# Refining a minibinder against a DUF6457 protein

The starting design is an 88-residue minibinder that lays helices 1 and 4 against a helical face of its target, a DUF6457 domain-containing protein from Actinomycetes.

Target: MSENDEILQDWARRLAERLGVPLEQVPVDDILGLAGVAAHQVIRPAAPLTTYLVGFAAGLSVAGGEGGDRPGPAMELYAEAARRLAHRVAAEREAGESTS

Starting binder: SNEEGIATVYQILDSIDEGDFDKAFKLFKKLAGYISKDDMKIAKEQTDKLKSLKDNNPKPSKENKDEALKAEGKLLPILVPAKIKLSQ

Modelled complex:
Amino acid sequence: MSENDEILQDWARRLAERLGVPLEQVPVDDILGLAGVAAHQVIRPAAPLTTYLVGFAAGLSVAGGEGGDRPGPAMELYAEAARRLAHRVAAEREAGESTS
Amino acid sequence: SNEEGIATVYQILDSIDEGDFDKAFKLFKKLAGYISKDDMKIAKEQTDKLKSLKDNNPKPSKENKDEALKAEGKLLPILVPAKIKLSQ
Repeated sequence: MSENDEILQDWARRLAERLGVPLEQVPVDDILGLAGVAAHQVIRPAAPLTTYLVGFAAGLSVAGGEGGDRPGPAMELYAEAARRLAHRVAAEREAGESTS
Repeated sequence: SNEEGIATVYQILDSIDEGDFDKAFKLFKKLAGYISKDDMKIAKEQTDKLKSLKDNNPKPSKENKDEALKAEGKLLPILVPAKIKLSQ
């Protein structure tokens, strides 16, 4: 439990360093939370796709020169938009279940 | 304040989810100090489009829903620079 958290934080730190991403702290819990919402509300394979697209969108936004921080605030907004879409998809699916 | 501005960004998302696109645009106008005139025009165009899609399609088709998602996707990048500036 705390050992797995330590492994993930250390992995994220080392990977960020290897990739040249100078994040002081990788928001592992926020990323896992987003992945969990996508997996449960859409379908399990949506988790890696969602985290990839949110990260990509946040990266594009700071590449345009508007970010003072690394993509933190942009990622927060894109992650929230992704969570809202996942819940909408789940709600639409439940509304359609009665028509089968 | 910066806190009020950030709340406005998320209230715009709330308004879009609720389908209240007149409210969404009024909230965009509250962020006029953080949004360019060109982007404000886009915000108006896309919120009007979303309103028209909703009003004309009470039982939206898949194509209507896809068109709405595209309009929403044009609004979201407008909010990103505002969120970044407000978070500083």

In the middle of the site, binder Val9, Tyr10, Leu76 and Val80 cover a largely hydrophobic patch around target Leu77 and Tyr78. At one end, binder Asp14, Asp17 and Glu72 form salt bridges with the target's Arg84 and Arg88 pair, while binder Leu13 leans on Arg84. At the other, binder Lys83 and Ser87 rest on target Pro73, and the lysine pairs with target Glu76.

All structures and effects here come from comparing predictions, not from measurement. Each mutant is built on and judged against the parent, the best design so far.

1. Here's the takeaway for L76V with L79E: predicted binding deteriorates sharply. In the parent, binder Leu76 covers target Leu77, Tyr78 and Ala81, and binder Leu79 grazes Leu77. The mutant has no reliable pose, so we can only suspect that a shorter side chain and a new charge suit this oily patch poorly.

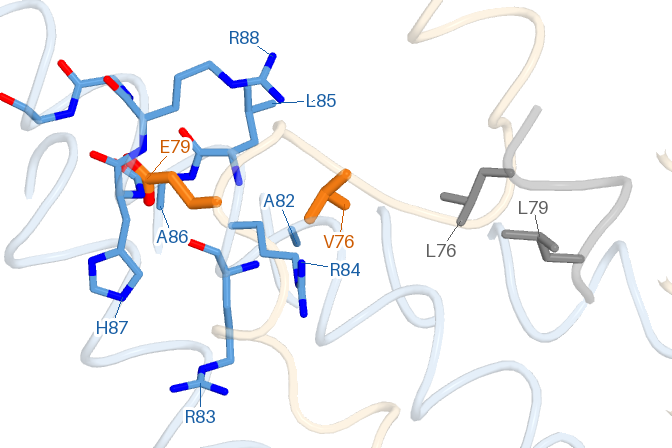
L76V and L79E overlaid on the parent's pose near target Ala82 to Ala90, with old side chains gray, new ones orange and target residues blue. Each close-up shows one of several predicted models, with close polar atoms joined by dashes; the text goes by what most predictions agree on, which may be fewer bonds.

2. The L13I, L79I mutant is one to drop, as it is predicted to bind worse. Both isoleucines settle against target Leu77, and position 13 keeps its hold on target Arg84. The added packing doesn't explain the loss.

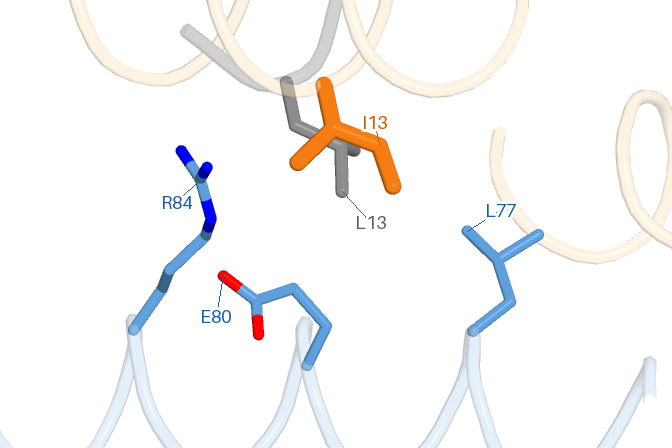
L13I beside target Leu77, Glu80 and Arg84.

3. Under L13I and K83R, predicted affinity goes down steeply. Binder Arg83 keeps the lysine's partners, target Pro73 and Glu76, and binder Ile13 again reaches target Leu77. Both replacements look conservative, and the contacts offer no clear cause.

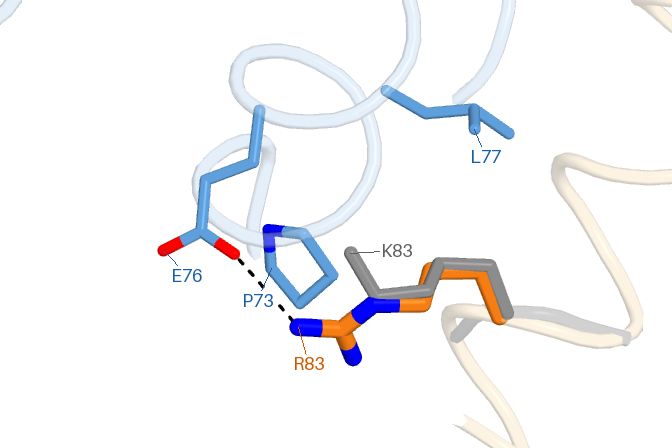
K83R beside target Pro73, Glu76 and Leu77.

4. Carrying L13V and L79W, the modelled complex appears far less stable than the parent. Binder Trp79, Val80 and Lys83 now press on target Leu77, while binder Val9 and Tyr10 lose it. Binder Val13 still meets target Arg84. The bulky tryptophan may be crowding helix 1 off the patch.

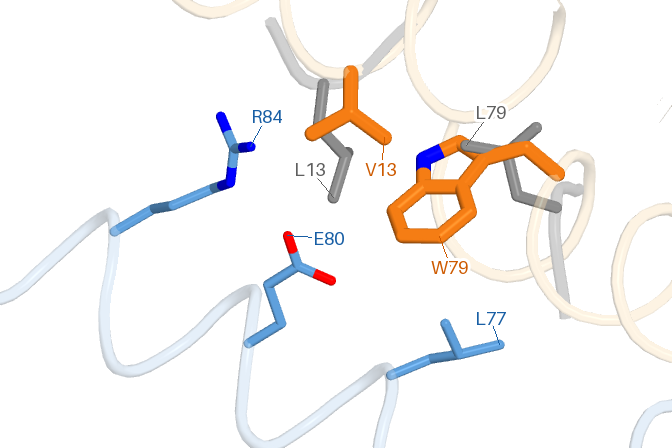
L13V and L79W beside target Leu77, Glu80 and Arg84.

5. In the E72D, I84V mutant, the predicted interaction is roughly preserved, and the parent stays. Aspartate is one carbon shorter than glutamate, and the salt bridge to target Arg88 fades. New contacts may compensate: binder Val84 meets target Gly67, and binder Lys65 hydrogen-bonds to the backbone of target Glu97.

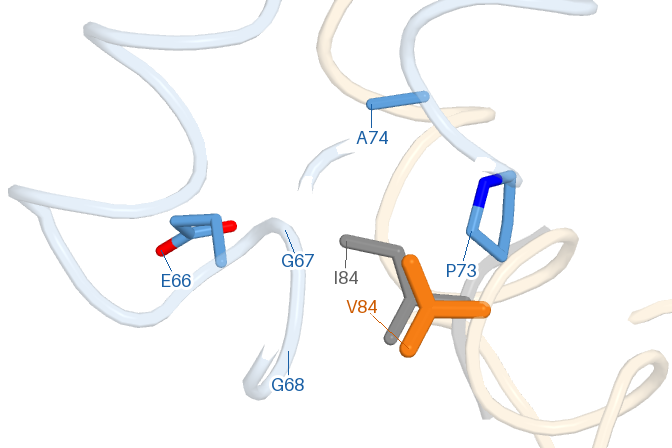
I84V beside target Glu66, Gly67, Pro73 and Ala74.

6. Computationally, the binder carrying K65R and E72K binds much less favorably than the parent. Neither new side chain holds the target, the pose shifts, and binder Asp17 loses its bridge to target Arg84. A likely cause is the positive lysine standing where an acid had paired with target Arg88.

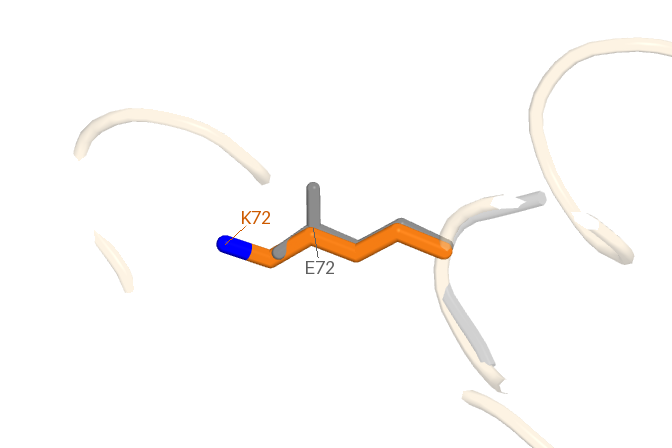
E72K with the parent overlaid on the new pose and no target residue near enough to draw.

7. The takeaway for L13N with L76V is that predicted binding holds about steady, so the parent remains. Binder Asn13 still lies against target Arg84, while binder Val76 keeps only target Tyr78. Target Leu77 trades its helix 1 partners for binder Leu79, Val80 and Lys83. Valine can therefore be tolerated at 76, which casts suspicion on L79E in mutant 1.

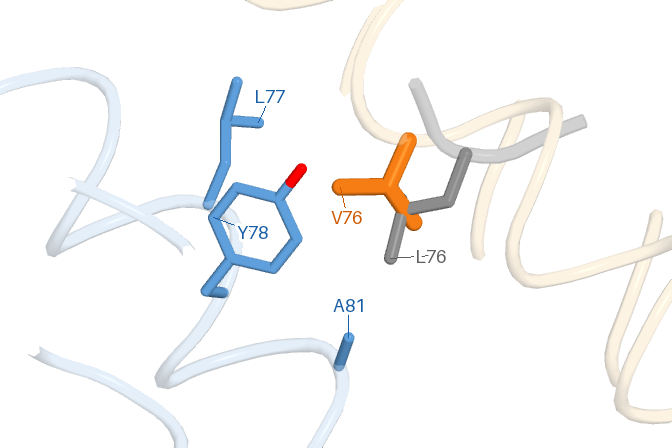
L76V beside target Leu77, Tyr78 and Ala81.

8. The K65R, L76R mutant is set aside, with weaker predicted binding. Position 65 still only brushes target Glu92. Binder Arg76 gives up target Leu77 and Tyr78 and brings its positive charge near target Arg88, so lost packing and repulsion probably both contribute.

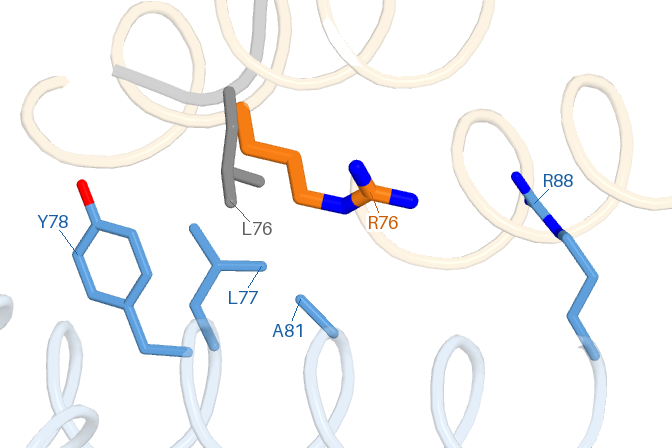
L76R beside target Leu77, Tyr78, Ala81 and Arg88.

9. Under V9I and K65V, predicted affinity goes up, and this mutant becomes the parent. The contacts don't show why. Binder Ile9 only skims target Leu77, binder Tyr10 lets go of it, and binder Val65 loses the lysine's faint touch on target Glu92. Neither replacement can be credited alone.

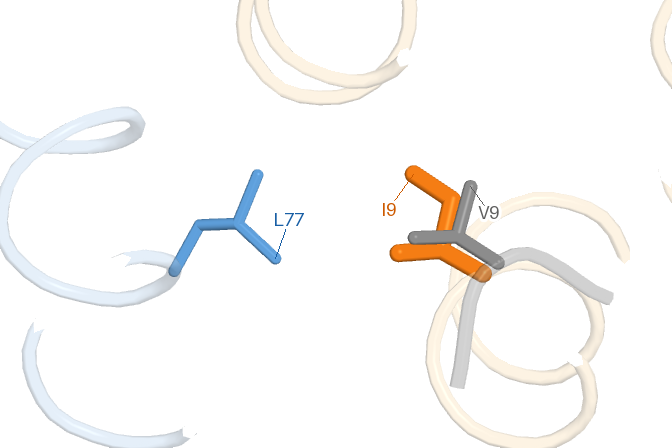
V9I beside target Leu77.

10. Carrying V65K and P77K, the modelled complex appears more stable, making this the new parent. Binder Lys65 is restored, and binder Lys77 makes no lasting contact where proline had grazed target Tyr78. Yet binder Ile9 and Tyr10 close onto target Leu77, and binder Lys83 gains a hydrogen bond to the backbone of target Pro73. Proline disrupts helical hydrogen bonding, so removing it may help helix 4 sit better.

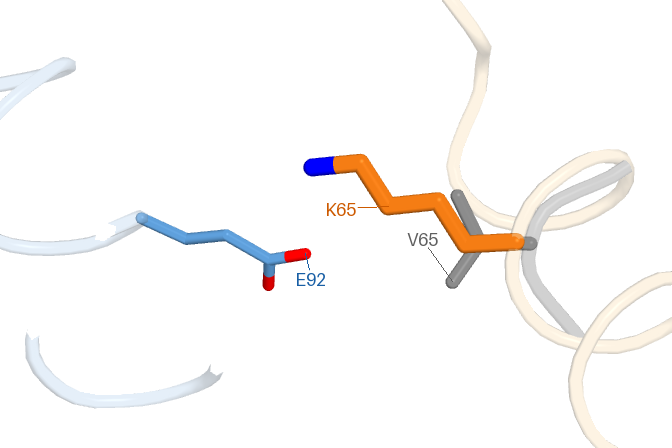
V65K beside target Glu92.

11. In the L13S, K65N mutant, the predicted interaction is greatly weakened. Binder Ser13 still meets target Arg84, and binder Asn65 loses only a glancing contact with target Glu92. Serine may be too small to cover the arginine well. Polarity alone is a poor explanation, since asparagine at 13 is tolerated in mutant 7.

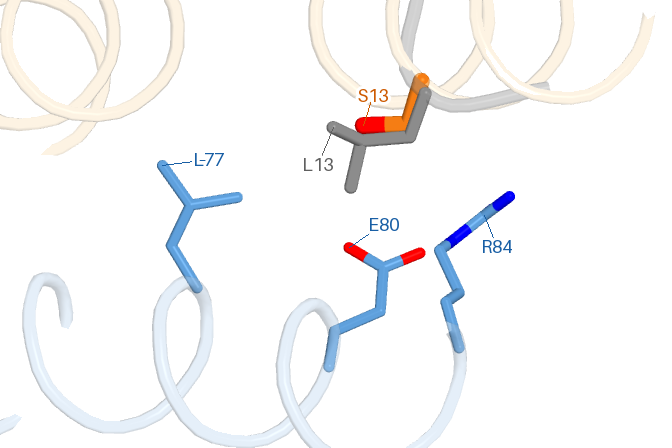
L13S beside target Leu77, Glu80 and Arg84.

12. Computationally, the binder with I6K and P58E binds less favorably than the parent. Neither position, one in helix 1 and one in a loop, has a steady target partner before or after. Binder Lys83 nevertheless loses its hydrogen bond to target Pro73, which suggests an indirect effect.

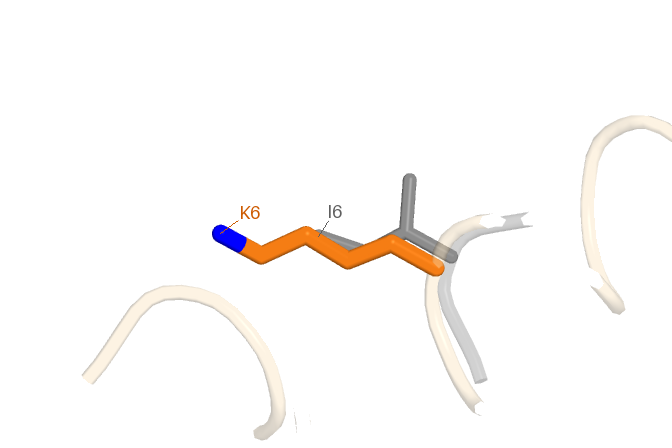
I6K, with no target residue near enough to draw.

13. Here's the takeaway for E72K with L76F: predicted binding deteriorates badly. The bridge from position 72 to target Arg88 disappears, binder Phe76 holds only target Tyr78, and binder Ile9 and Tyr10 leave target Leu77. This echoes mutant 6 and points to the charge reversal, though the phenylalanine may share the blame.

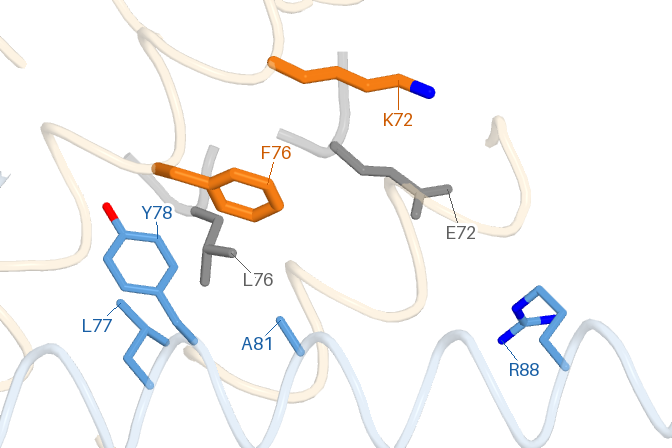
L76F and E72K beside target Leu77, Tyr78, Ala81 and Arg88.

14. The I16W, S87W mutant is a drop, expected to bind worse. Binder Trp16 loses the isoleucine's light contact with target Arg88, and binder Trp87 rests on target Pro73 just as serine does. Although binder Leu69 gains target Leu85, the big rings find no new partners, so their bulk seems to buy little.

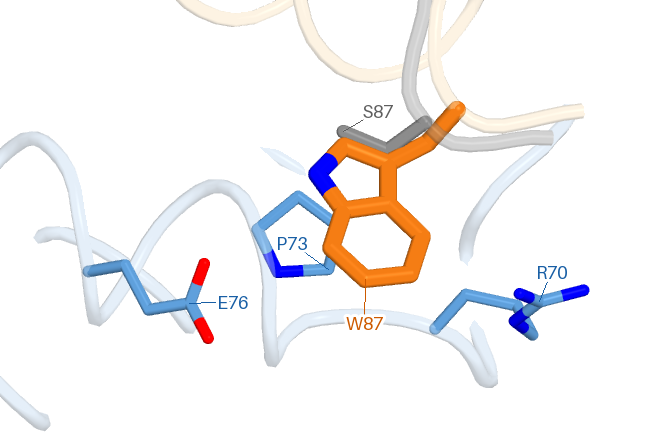
S87W beside target Arg70, Pro73 and Glu76.

15. Under L76W and Q88W, computed affinity goes down. Binder Trp76 spreads across target Leu77, Glu80, Ala81 and Arg84 but leaves Tyr78, and the binder's terminal Trp88 lies on target Arg70. Meanwhile, binder Ile9 and Tyr10 lose target Leu77, and binder Lys83 loses its hydrogen bond. The new contacts apparently fail to repay those losses.

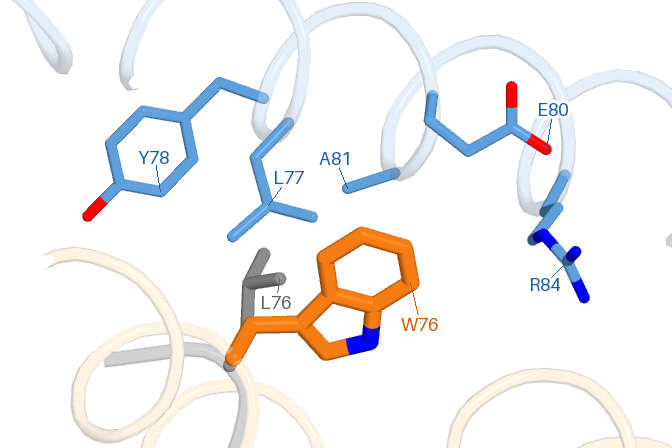
L76W beside target Leu77, Tyr78, Glu80, Ala81 and Arg84.

16. Carrying L13I and S87K, the modelled complex appears much less stable than the parent. Binder Ile13 adds target Leu77, and binder Lys87 stays on target Pro73, but binder Lys83 no longer hydrogen-bonds to that proline. A second lysine one helical turn away might disturb it, though L13I could also be responsible.

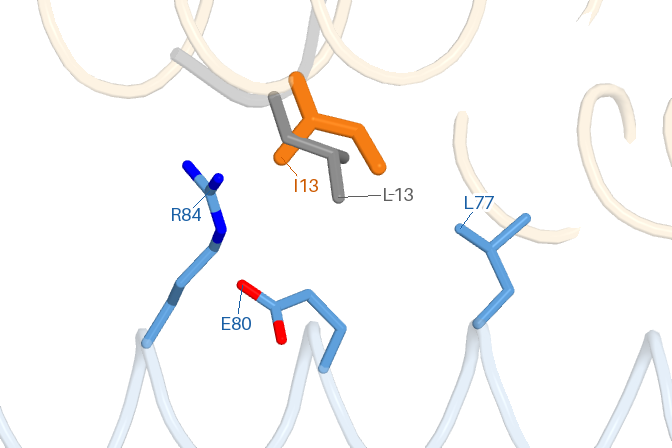
L13I with target Leu77, Glu80 and Arg84.

17. In the L13I, L69I mutant, the predicted interaction is weakened. Binder Ile69 sits more firmly on target Leu85, and binder Ile13 reaches target Leu77, yet the binder's Lys83 hydrogen bond vanishes again. L13I has now lost with four different partners, hinting that its branch near the backbone fits poorly here, although it is not tested alone.

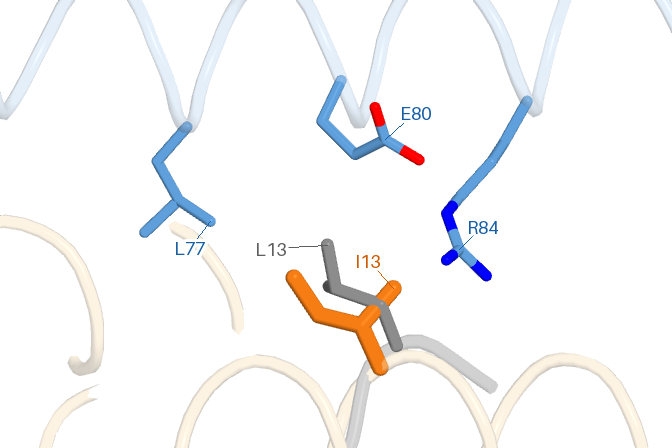
L13I near target Leu77, Glu80 and Arg84.

18. Computationally, the binder carrying L79K and K83R binds far less favorably than the parent. No trustworthy pose emerges, so the new contacts are unknown. Plausible causes are a charge beside the hydrophobic target Leu77 and the loss of the lysine's fit against target Pro73 and Glu76.

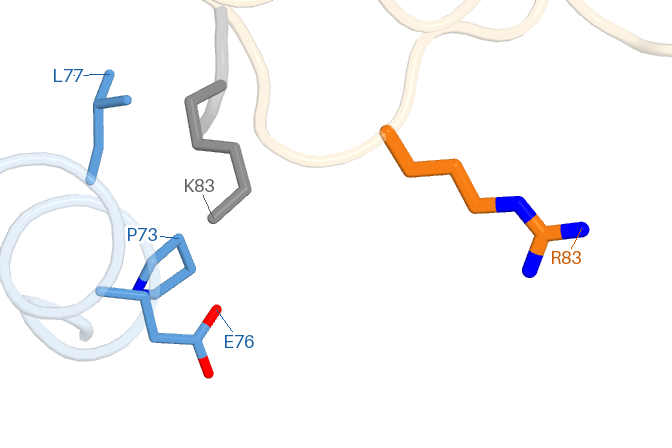
K83R overlaid on the parent's pose beside target Pro73, Glu76 and Leu77.

19. The takeaway for L76V with L79P is that predicted binding deteriorates severely. The binder cannot be placed with confidence. Valine shortens a central contact, and proline, replacing a leucine at the edge of target Leu77, probably distorts helix 4.

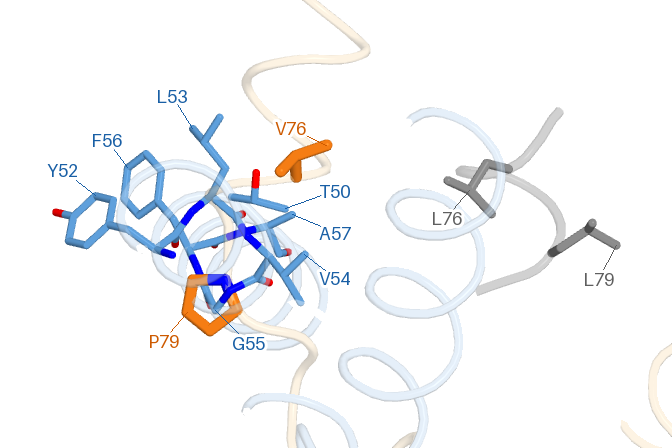
L76V and L79P overlaid on the parent's pose, with target Thr50 and Tyr52 to Ala57.

The best design overall is mutant 10: SNEEGIATIYQILDSIDEGDFDKAFKLFKKLAGYISKDDMKIAKEQTDKLKSLKDNNPKPSKENKDEALKAEGKLLKILVPAKIKLSQ

It differs from the start only by V9I and P77K, since position 65 returns to lysine. Together these replacements give far better predicted binding than the start, with a confidently modelled interface.

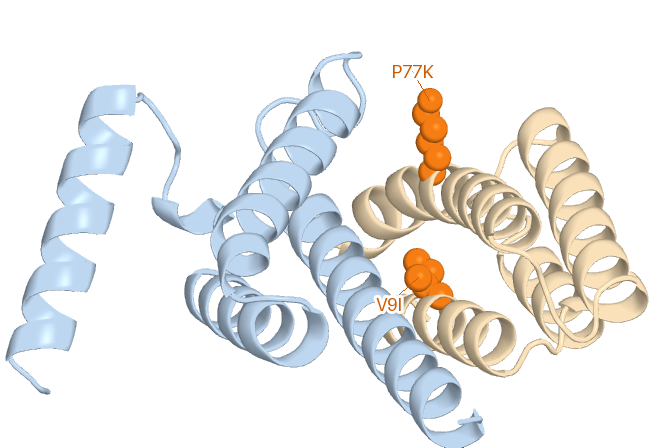
The final complex, with the target pale blue, the binder pale orange, and the V9I and P77K side chains as orange spheres.

So what does this target want? At the center, the predictions favor hydrophobic coverage shared between both helices: binder Ile9 and Tyr10 on target Leu77, binder Leu76 across target Leu77, Tyr78 and Ala81, and binder Val80 on target Ala74 and Tyr78. They favor acids at binder positions 14, 17 and 72 facing target Arg84 and Arg88, with leucine at 13 alongside. At the far end, they favor binder Lys83 gripping target Pro73 and Glu76, next to a small serine at 87.

Replacements come in pairs here, so individual blame is an inference. Still, the predictions disfavor designs with positive charge at binder position 72 or 76, aromatic bulk at 76, isoleucine at 13, arginine at 83, any tested substitute for Leu79, or proline in this stretch of helix 4. They also tend to disfavor extra packing that comes at the expense of existing contacts.